# Designing a minibinder for a HIRAN domain-containing protein

The target is a HIRAN domain-containing protein from a hydrothermal vent metagenome, and the sequence used may be just one domain of it.

Target sequence: MLINTFQFPIKGTYYYGAGLALESEWLSKNTQLMLSTEPDNPYDEHAIQIWCRNPEKNSTSKLLLGYVPRALAKQLSPYLKMGLKQNNPLHIHVIHKAKSGKYIEIDCQMQLNLSWLNMLKIQWLVFWIRQQHMFTYFKKQFKSPFKK

Starting binder, 65 residues: QRRRIFARHIALEDPDEIRAAIRYFERLIRENPRPPRPDGGDPDARPNPYYRALLRQAREMLADL

In silico complex, binder last:
């Protein structure tokens, strides 16, 4: 059993409550996040929602930020179920946030215990997700260089 | 039977938080009447219902208080 950490971008942040969470100052570096499975999702039975709470001590308010990337969610879904049963919870927190016009980028770091084989699978998948995300981000930043 | 209109994408308990969410989603709809599609398609091709659904959820939460 190995403790492993990996980083990924939250998907779909524009369509849900992430903008409101940023404007309300619910998100800062190291803000702890909550995961929730969505097994009755008609488009992806492995979908995993990412929520943030109001940081006020006695609040139970929460906002949906977005989703775990689809390919990663498929691999992580069994571990969410096992974490509850094994008393070995999955941990996730914010590492970076930025807003570019109407687009919202939130990167998070996840920590969980993995078997050796599953560690290799997830690290490879996370590497691919990060490369694709960075490539898309660079294209977006340089798409209109002559407007500046 | 679940009440699908409550707490699907937002779960707010303080009336001030709910009013702030209503103002935010009203502004978002006003500024982006046809928000971008999730797949990066043409933002003007059709209305994106996500913002209207969030606004409806917030208004229903406030009415239930």
């Amino acid at each position: 059993m190995l403790i492993n950490t990996f980083q990924f971008p939250i998907k779909g942040t524009y369509y849900y409550g992430a903008g409101l969470a940023l404007e309300s100052e619910w998100l800062s570096k190291n803000t702890q996040l909550m995961l929730s499975t969505e097994p009755d999702n008609p488009y992806d039975e492995h979908a995993i929602q990412i929520w943030c709470r109001n940081p006020e001590k006695n609040s139970t308010s929460k906002l949906l930020l977005g989703y775990v990337p689809r390919a990663l969610a498929k691999q992580l879904s069994p571990y969410l179920k096992m974490g509850l049963k094994q008393n070995n919870p999955l941990h996730i927190h914010v590492i970076h946030k930025a807003k570019s016009g109407k687009y919202i980028e939130i990167d998070c770091q996840m920590q969980l215990n993995l078997s050796w084989l599953n560690m290799l699978k997830i690290q490879w998948l996370v590497f691919w997700i990060r490369q694709q995300h960075m490539f898309t981000y660079f294209k977006k930043q340089f798409k209109s260089p002559f407007k500046k | 039977q679940r009440r699908r209109i409550f707490a699907r994408h937002i779960a707010l308990e303080d009336p001030d938080e709910i009013r702030a969410a209503i103002r935010y989603f009203e502004r978002l709809i006003r500024e982006n009447p046809r928000p971008p599609r999730p797949d990066g398609g043409d933002p003007d091709a059709r209305p994106n219902p996500y913002y209207r659904a969030l606004l409806r959820q917030a208004r229903e939460m406030l009415a239930d208080l």

The site on the target includes a tyrosine cluster (Y14, Y15, Y16), a helical face (G19, L20, E23), and a loop leading into a strand (N58 to L64), along with residues such as W26, W51, N54 and K102. All structures and outcomes here are computational predictions, not experimental measurements.

Each mutant is built on and compared with the baseline, the best design up to that point. Substitutions are always in the binder.

## Mutant 1

Problem: What do R8→Q and E13→D in the binder's opening loop do alongside F25→R in helix 1?

Solution: The mutant ranks worse. Q8 only grazes the target. D13 keeps hydrogen bonds to target T60 and S61, but the shorter acid no longer rests against T60. R25 trades contact with target L20 for hydrogen bonds to the backbone of Y15 and Y16. The binder moves, and the new bonds may not repay the lost packing.

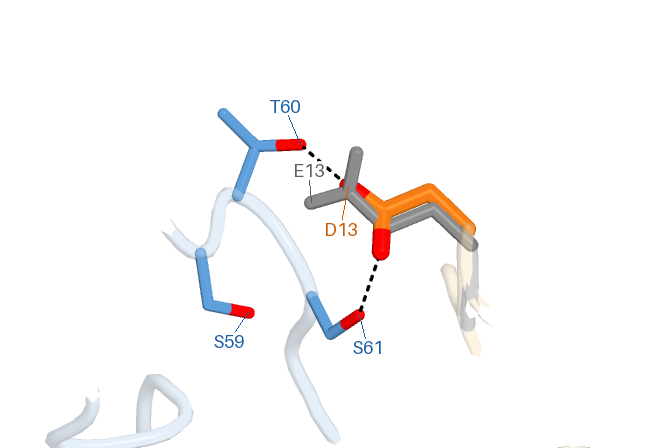
E13→D is shown near target S59, T60 and S61, with the old side chain gray, the new one orange and target residues blue. The close-ups each come from a single predicted structure, whose polar contacts are dashed; some don't hold up in repeat predictions, and the text doesn't count them.

## Mutant 2

Problem: How does the design fare with A11→V and P35→S in loops and L54→F in helix 2?

Solution: It underperforms in silico. V11 keeps its backbone hydrogen bond to target K62 and also reaches W51. However, S35 loses proline's contact with target Y14, and F54 loses leucine's with Y16. The binder settles differently, and those losses plausibly outweigh the gain.

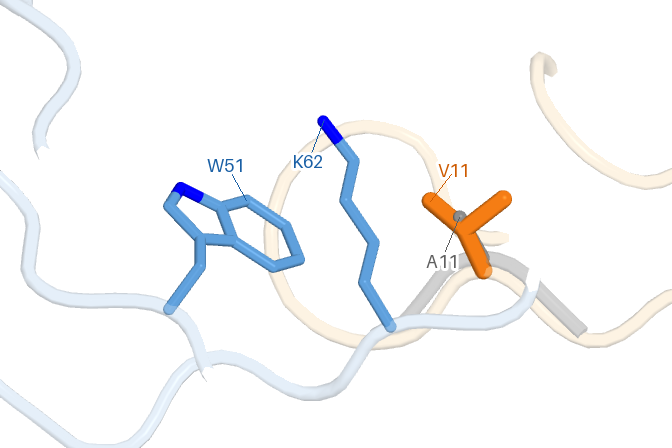
A11→V is shown beside target W51 and K62.

## Mutant 3

Problem: What follows from combining L12→D, E13→M and Y24→M?

Solution: The calculation strongly disfavors them. No reliable placement emerges, so only the old contacts can guide us. L12 lay against target W26 and L63, an unlikely home for a charge. Methionine cannot reproduce E13's side-chain bonds to target T60, and it lacks the ring that Y24 laid over the target helix.

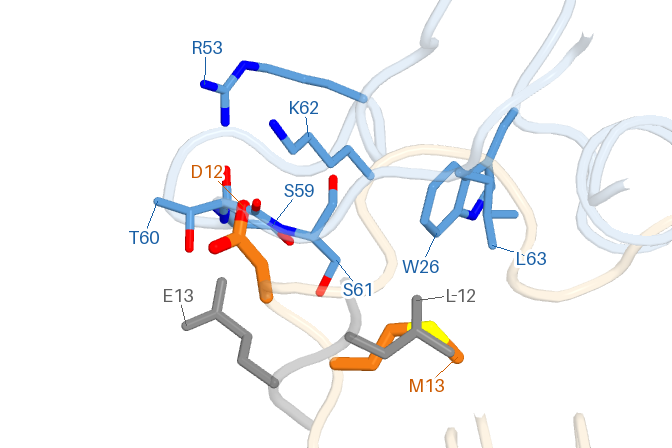
E13→M and L12→D are laid onto the earlier design's pose, near target W26 and S59 to L63.

## Mutant 4

Problem: What happens with R27→L alone, in helix 1?

Solution: This is expected to hurt greatly. R27 forms a salt bridge with target E23, which uncharged leucine merely brushes. The binder repositions, and its P36 and P38 lose contacts too, suggesting that the charge pair helps hold the whole arrangement.

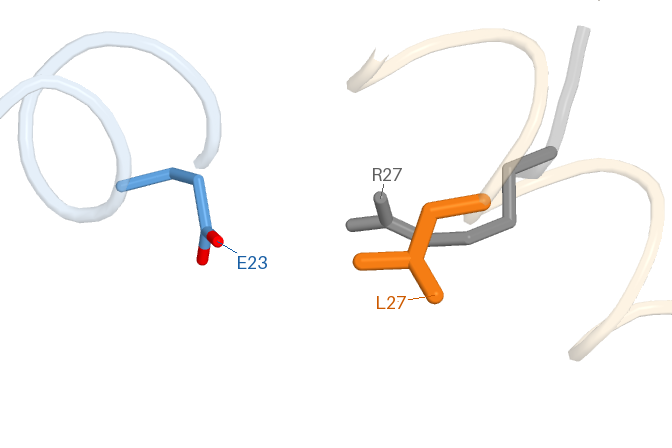
R27→L is shown next to target E23.

## Mutant 5

Problem: How do L12→I, A21→M and R37→K perform together?

Solution: They rank far worse, and the binder cannot be placed with confidence. Isoleucine branches closer to the backbone than leucine and may fit poorly against target W26 and L63. Methionine may crowd target L20, and R37 had little contact to lose. No single cause can be identified.

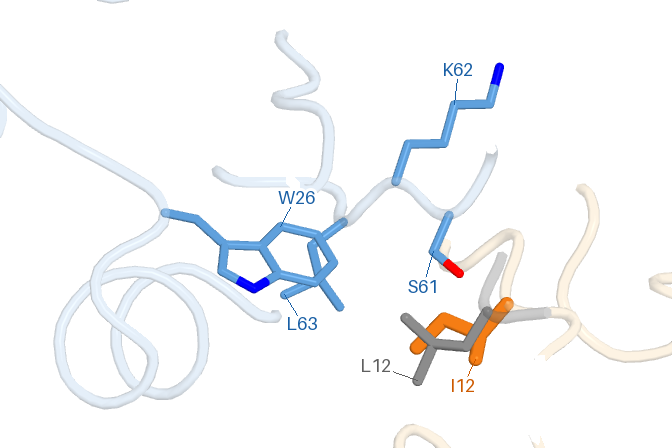
L12→I is shown with target W26, S61, K62 and L63.

## Mutant 6

Problem: What is the effect of I10→A in the opening loop?

Solution: The calculation disfavors it. I10 rests on target L63, while alanine hardly reaches it. The binder shifts and its R8 finds a salt bridge with target E38, but this apparently fails to replace the hydrophobic contact and the packing lost at binder P36 and P38.

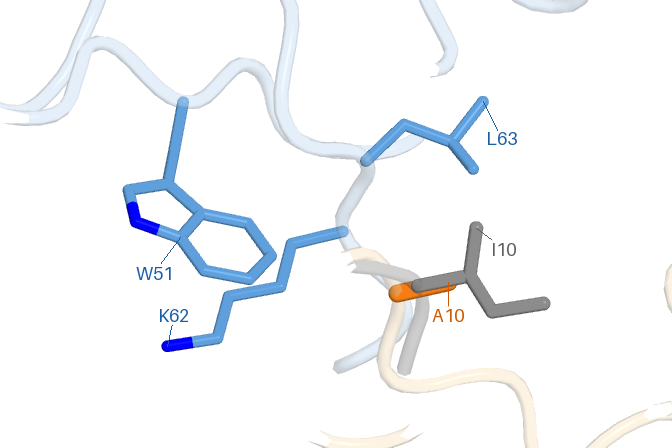
I10→A is shown near target W51, K62 and L63.

## Mutant 7

Problem: What does P47→R do in helix 2?

Solution: It outperforms the baseline in silico. Proline made no lasting contact, whereas arginine lies against target Y14 and Y15. Its long chain and flat, charged tip suit aromatic rings, which probably explains the gain. Binder Y50 also reaches target Y16, although P36 and P38 each give up some packing. P47→R is carried forward.

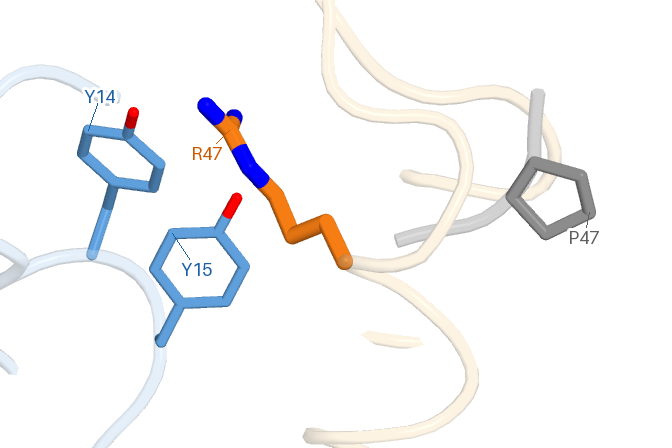
P47→R is shown with target Y14 and Y15, the old binder laid onto the new pose.

## Mutant 8

Problem: How do R3→P and R4→N near the N-terminus fare with F25→Y?

Solution: The combination is expected to hurt. P3 meets target Y16, and Y25 hydrogen-bonds to that residue's backbone, while N4 loosens arginine's contact with target P42. These mostly added contacts do not explain the decline.

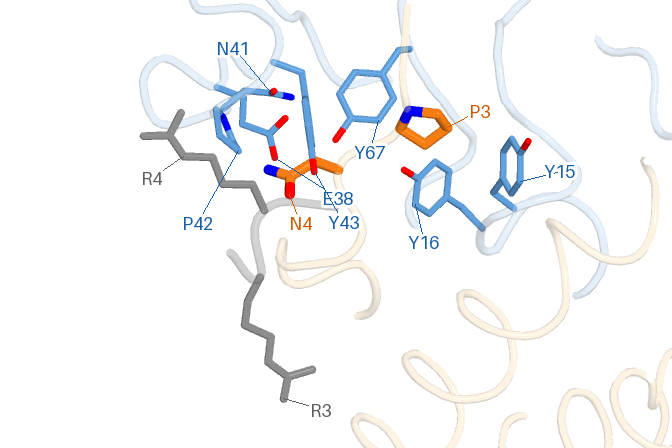
R4→N and R3→P are shown near target Y16, P42 and Y43, the old binder laid onto the new pose.

## Mutant 9

Problem: What comes of H9→W, Y24→L and Y50→D?

Solution: The mutant underperforms badly in silico, and its position on the target is uncertain. H9 sat against target Y16 and L64, sharing a backbone hydrogen bond with L64, and tryptophan may be too bulky there. The other substitutions remove rings that lay against the target's helical face and its Y15 and Y16. Any of these could be responsible.

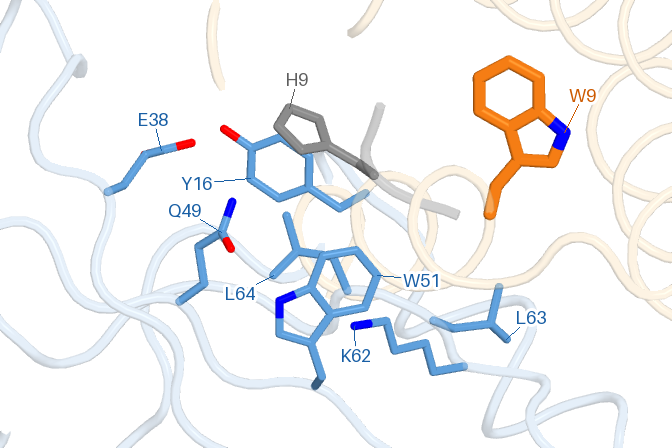
H9→W is laid onto the earlier design's pose, near target Y16, W51 and L64.

## Mutant 10

Problem: How does E31→T, in helix 1, compare with the baseline?

Solution: It ranks far worse. E31 only skims target K102, and threonine makes no steady contact, so direct contacts explain little. The binder shifts, pulling its Y50 off target Y15 and Y16. Lost attraction to the lysine, or threonine's poorer fit in helices, might contribute.

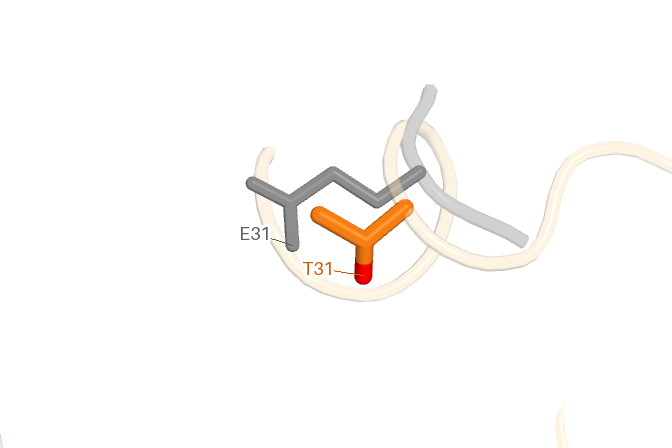
E31→T is shown with the old binder laid onto the new pose and no target residue close enough to draw.

## Mutant 11

Problem: What results from A21→R in helix 1?

Solution: It is strongly disfavored by the calculation, which finds no dependable binding arrangement. A21 sits just within reach of target L20. A long, charged side chain probably lacks room beside that hydrophobic residue.

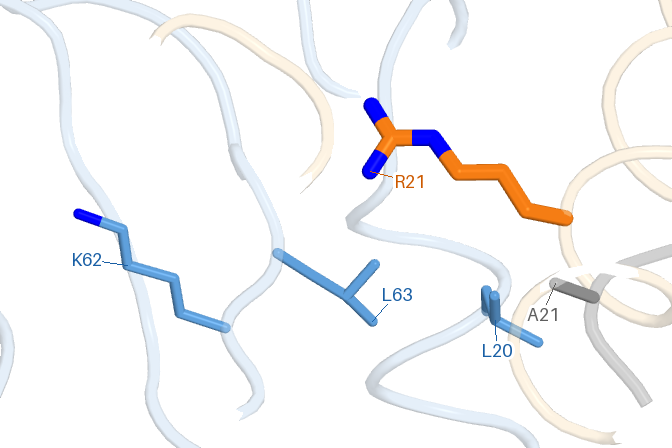
A21→R is shown with target L20, K62 and L63.

## Mutant 12

Problem: What does Y24→M do by itself?

Solution: It is expected to hurt severely. Tyrosine covers target G19, L20 and E23, while methionine keeps only L20. A flat ring likely suits the surface left open by glycine. The binder also moves, costing its Y50 two contacts and its Y51 a hydrogen bond to the backbone of target Y14.

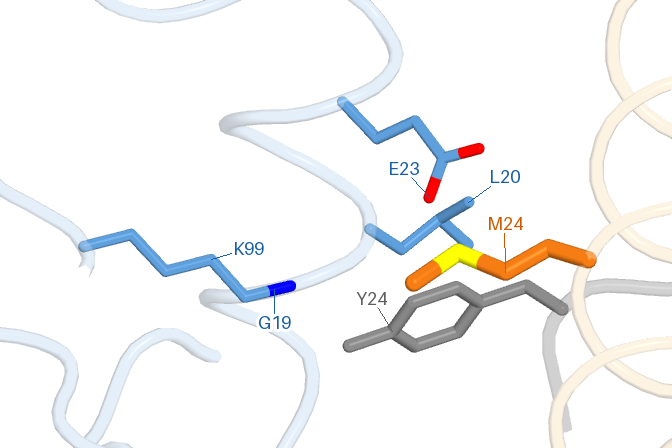
Y24→M is shown with target G19, L20, E23 and K99.

## Mutant 13

Problem: How does the design respond to R4→N, A11→V and Y50→M?

Solution: It ranks better. N4 lets go of target P42. V11 adds contact with target W51 while keeping the backbone bond to K62, and M50 preserves packing against Y15 and Y16. Binder E13 gains hydrogen bonds to target S59 and T60, and R46 reaches Y15.

Valine's extra hydrophobic surface is a plausible contributor, but none of these substitutions is tested alone, and both A11→V and R4→N appear in earlier losing mutants. All three join P47→R in the baseline.

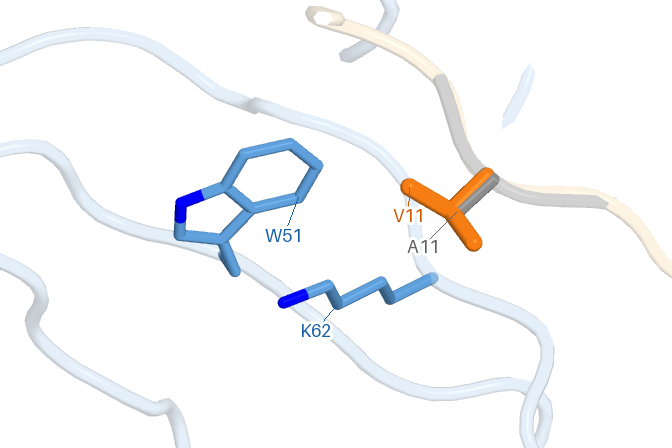
A11→V is shown against target W51 and K62.

## Mutant 14

Problem: What is the outcome of R3→K, E17→W and Y51→R?

Solution: The calculation heavily disfavors the set. Position 3 stays clear of the target. W17 exchanges hydrogen bonds to target N54 and S61 for contact with S24 and W26, and binder E13 loses bonds nearby. R51 gives up tyrosine's hold on target Y14 and Y15. Disruption of both regions likely matters.

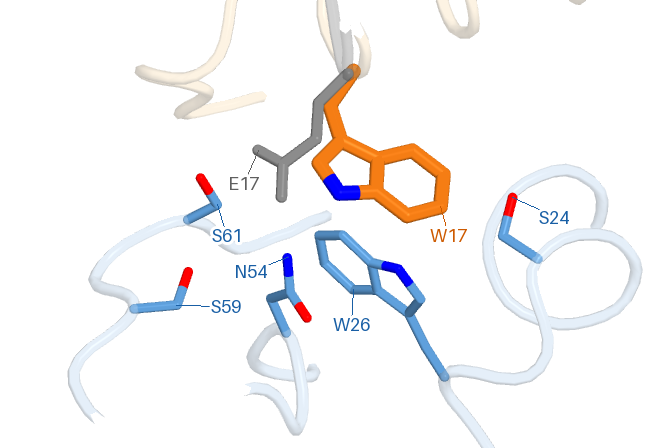
E17→W is shown among target S24, W26, N54, S59 and S61.

## Mutant 15

Problem: What do A21→M, R27→Q and E31→S, all in helix 1, do together?

Solution: The mutant ranks much worse. M21 presses against target L20, and S31 makes no stable contact. Q27 removes a like-charge encounter with target K99 but also the salt bridge to E23. The binder is displaced, consistent with the earlier loss of that bridge, though the other substitutions may share the blame.

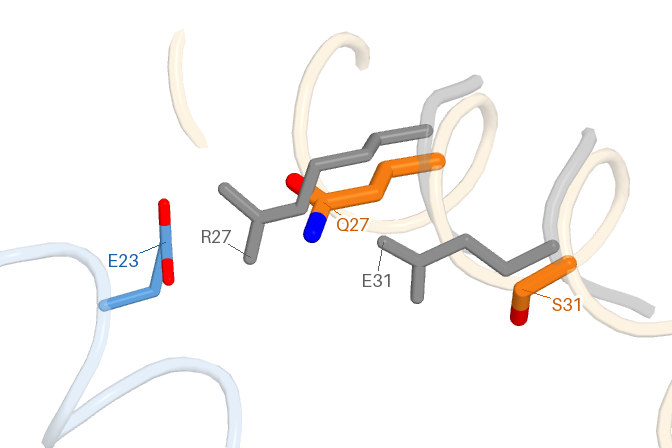
R27→Q and E31→S are shown with target E23, the old binder laid onto the new pose.

## Mutant 16

Problem: How do R8→N, E17→D and E31→Q fare?

Solution: They underperform in silico by a wide margin. N8 remains peripheral, and Q31 loses a faint contact with target K102. D17 still hydrogen-bonds to target N54 and S61, yet the binder moves and its L12 and E13 lose contacts. The shorter acid may tug the binder out of place, but E31→T shows that position 31 is sensitive too.

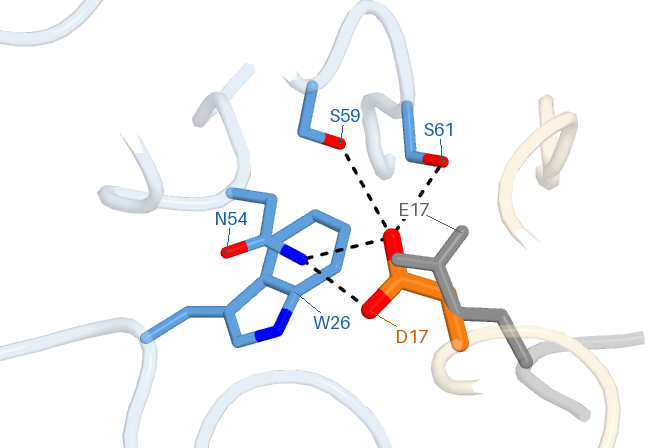
E17→D is shown with target W26, N54, S59 and S61.

## Mutant 17

Problem: What happens when I10→N, F25→V and R47→V are combined?

Solution: They are expected to hurt a great deal. N10 still touches target L63, but sets a polar amide against a hydrophobic group. V25 loses a marginal contact. V47 loses arginine's packing with target Y14 and its hydrogen bond to the K102 backbone, probably because it is short and nonpolar. The binder also slips, and its E13 loses bonds.

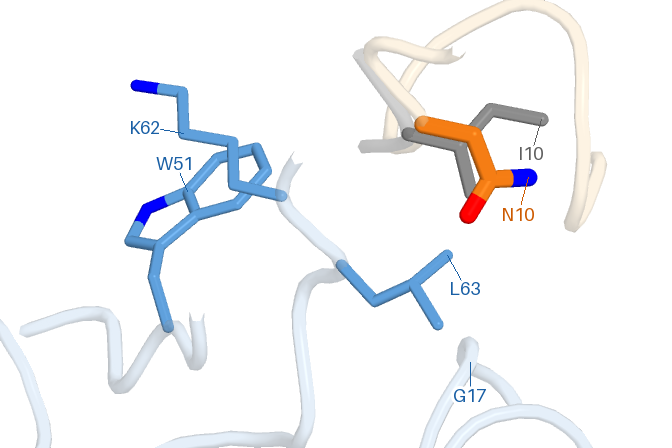
I10→N is shown near target G17, W51, K62 and L63.

## Mutant 18

Problem: What is the effect of L12→V, A20→E and E31→R?

Solution: These rank far worse, leaving no trustworthy model of the complex. Valine may fall short of target L63, E20 puts a charge near target L20, and R31 could repel target K102. Their effects cannot be separated.

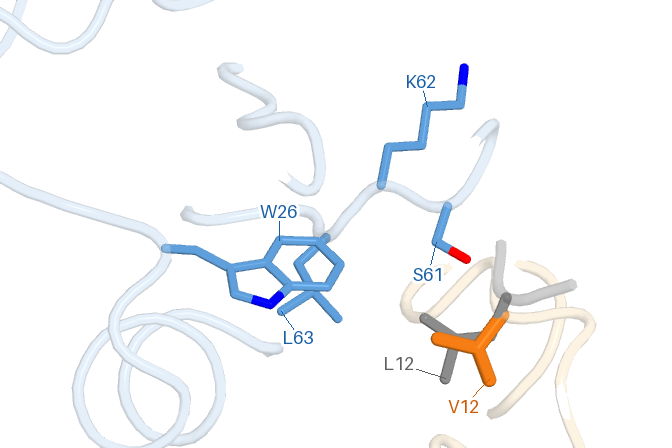
L12→V is shown with target W26, S61, K62 and L63.

## Mutant 19

Problem: How does R47→N perform alone?

Solution: It is disfavored by the calculation. Asparagine contacts target Y14 and Y15 but loses the hydrogen bond to the K102 backbone. The binder shifts, and its R46 leaves target Y15. Touching the tyrosines seems insufficient without arginine's reach or charge.

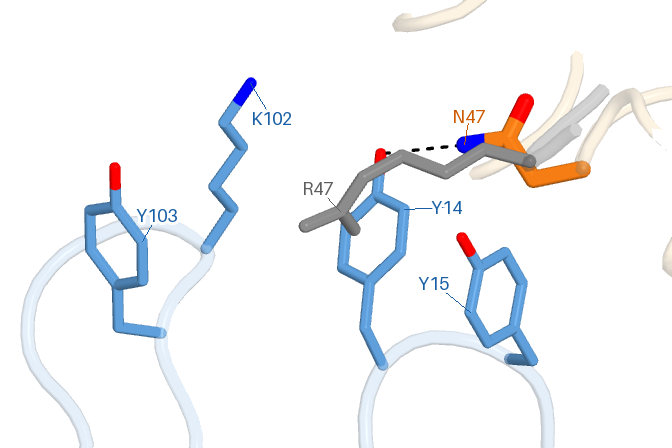
R47→N is shown with target Y14, Y15, K102 and Y103.

## What this target wants from a binder

The best design is mutant 13, which carries R4→N, A11→V, P47→R and Y50→M. It ranks better than the start, and its interface is predicted with confidence.

Final sequence: QRRNIFARHIVLEDPDEIRAAIRYFERLIRENPRPPRPDGGDPDARRNPMYRALLRQAREMLADL

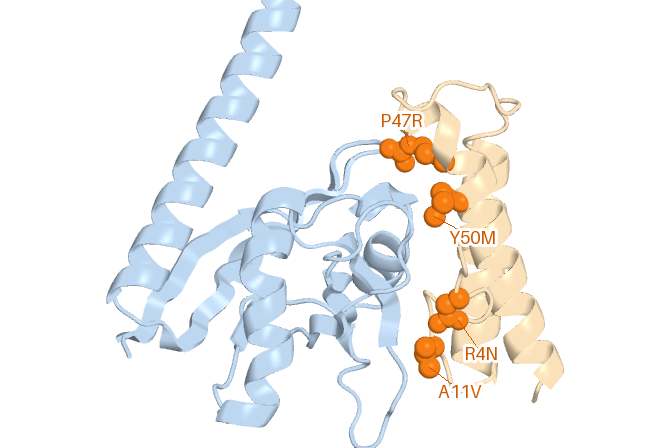
The final complex is shown with the target pale blue, the binder pale orange and side chains that differ from the start as orange spheres.

Along the target strand, the predictions favor backbone hydrogen bonds from binder positions 9 and 11 to L64 and K62, with a sizeable hydrophobe at 10 against L63. The best design also uses V11 against target W51, L12 against L63, and E13 and E17 to bond with N54 and S59 to S61. Evidence for these last four comes only from combined substitutions.

On the target helix, the predictions favor binder Y24 covering G19, L20 and E23, and R27 pairing with E23. Position 21 does best as the small alanine. Binder E31 is worth keeping, although its contacts do not show why.

At the target's tyrosine cluster, they favor arginine at binder position 47, supported in the final model by R46, M50, Y51 and L54.

The predictions argue against shrinking positions 10 or 47, removing the ring at 24 or the charge at 27, and putting a bulky, charged residue at 21. A new contact is not enough by itself, since several mutants gain one and still rank worse.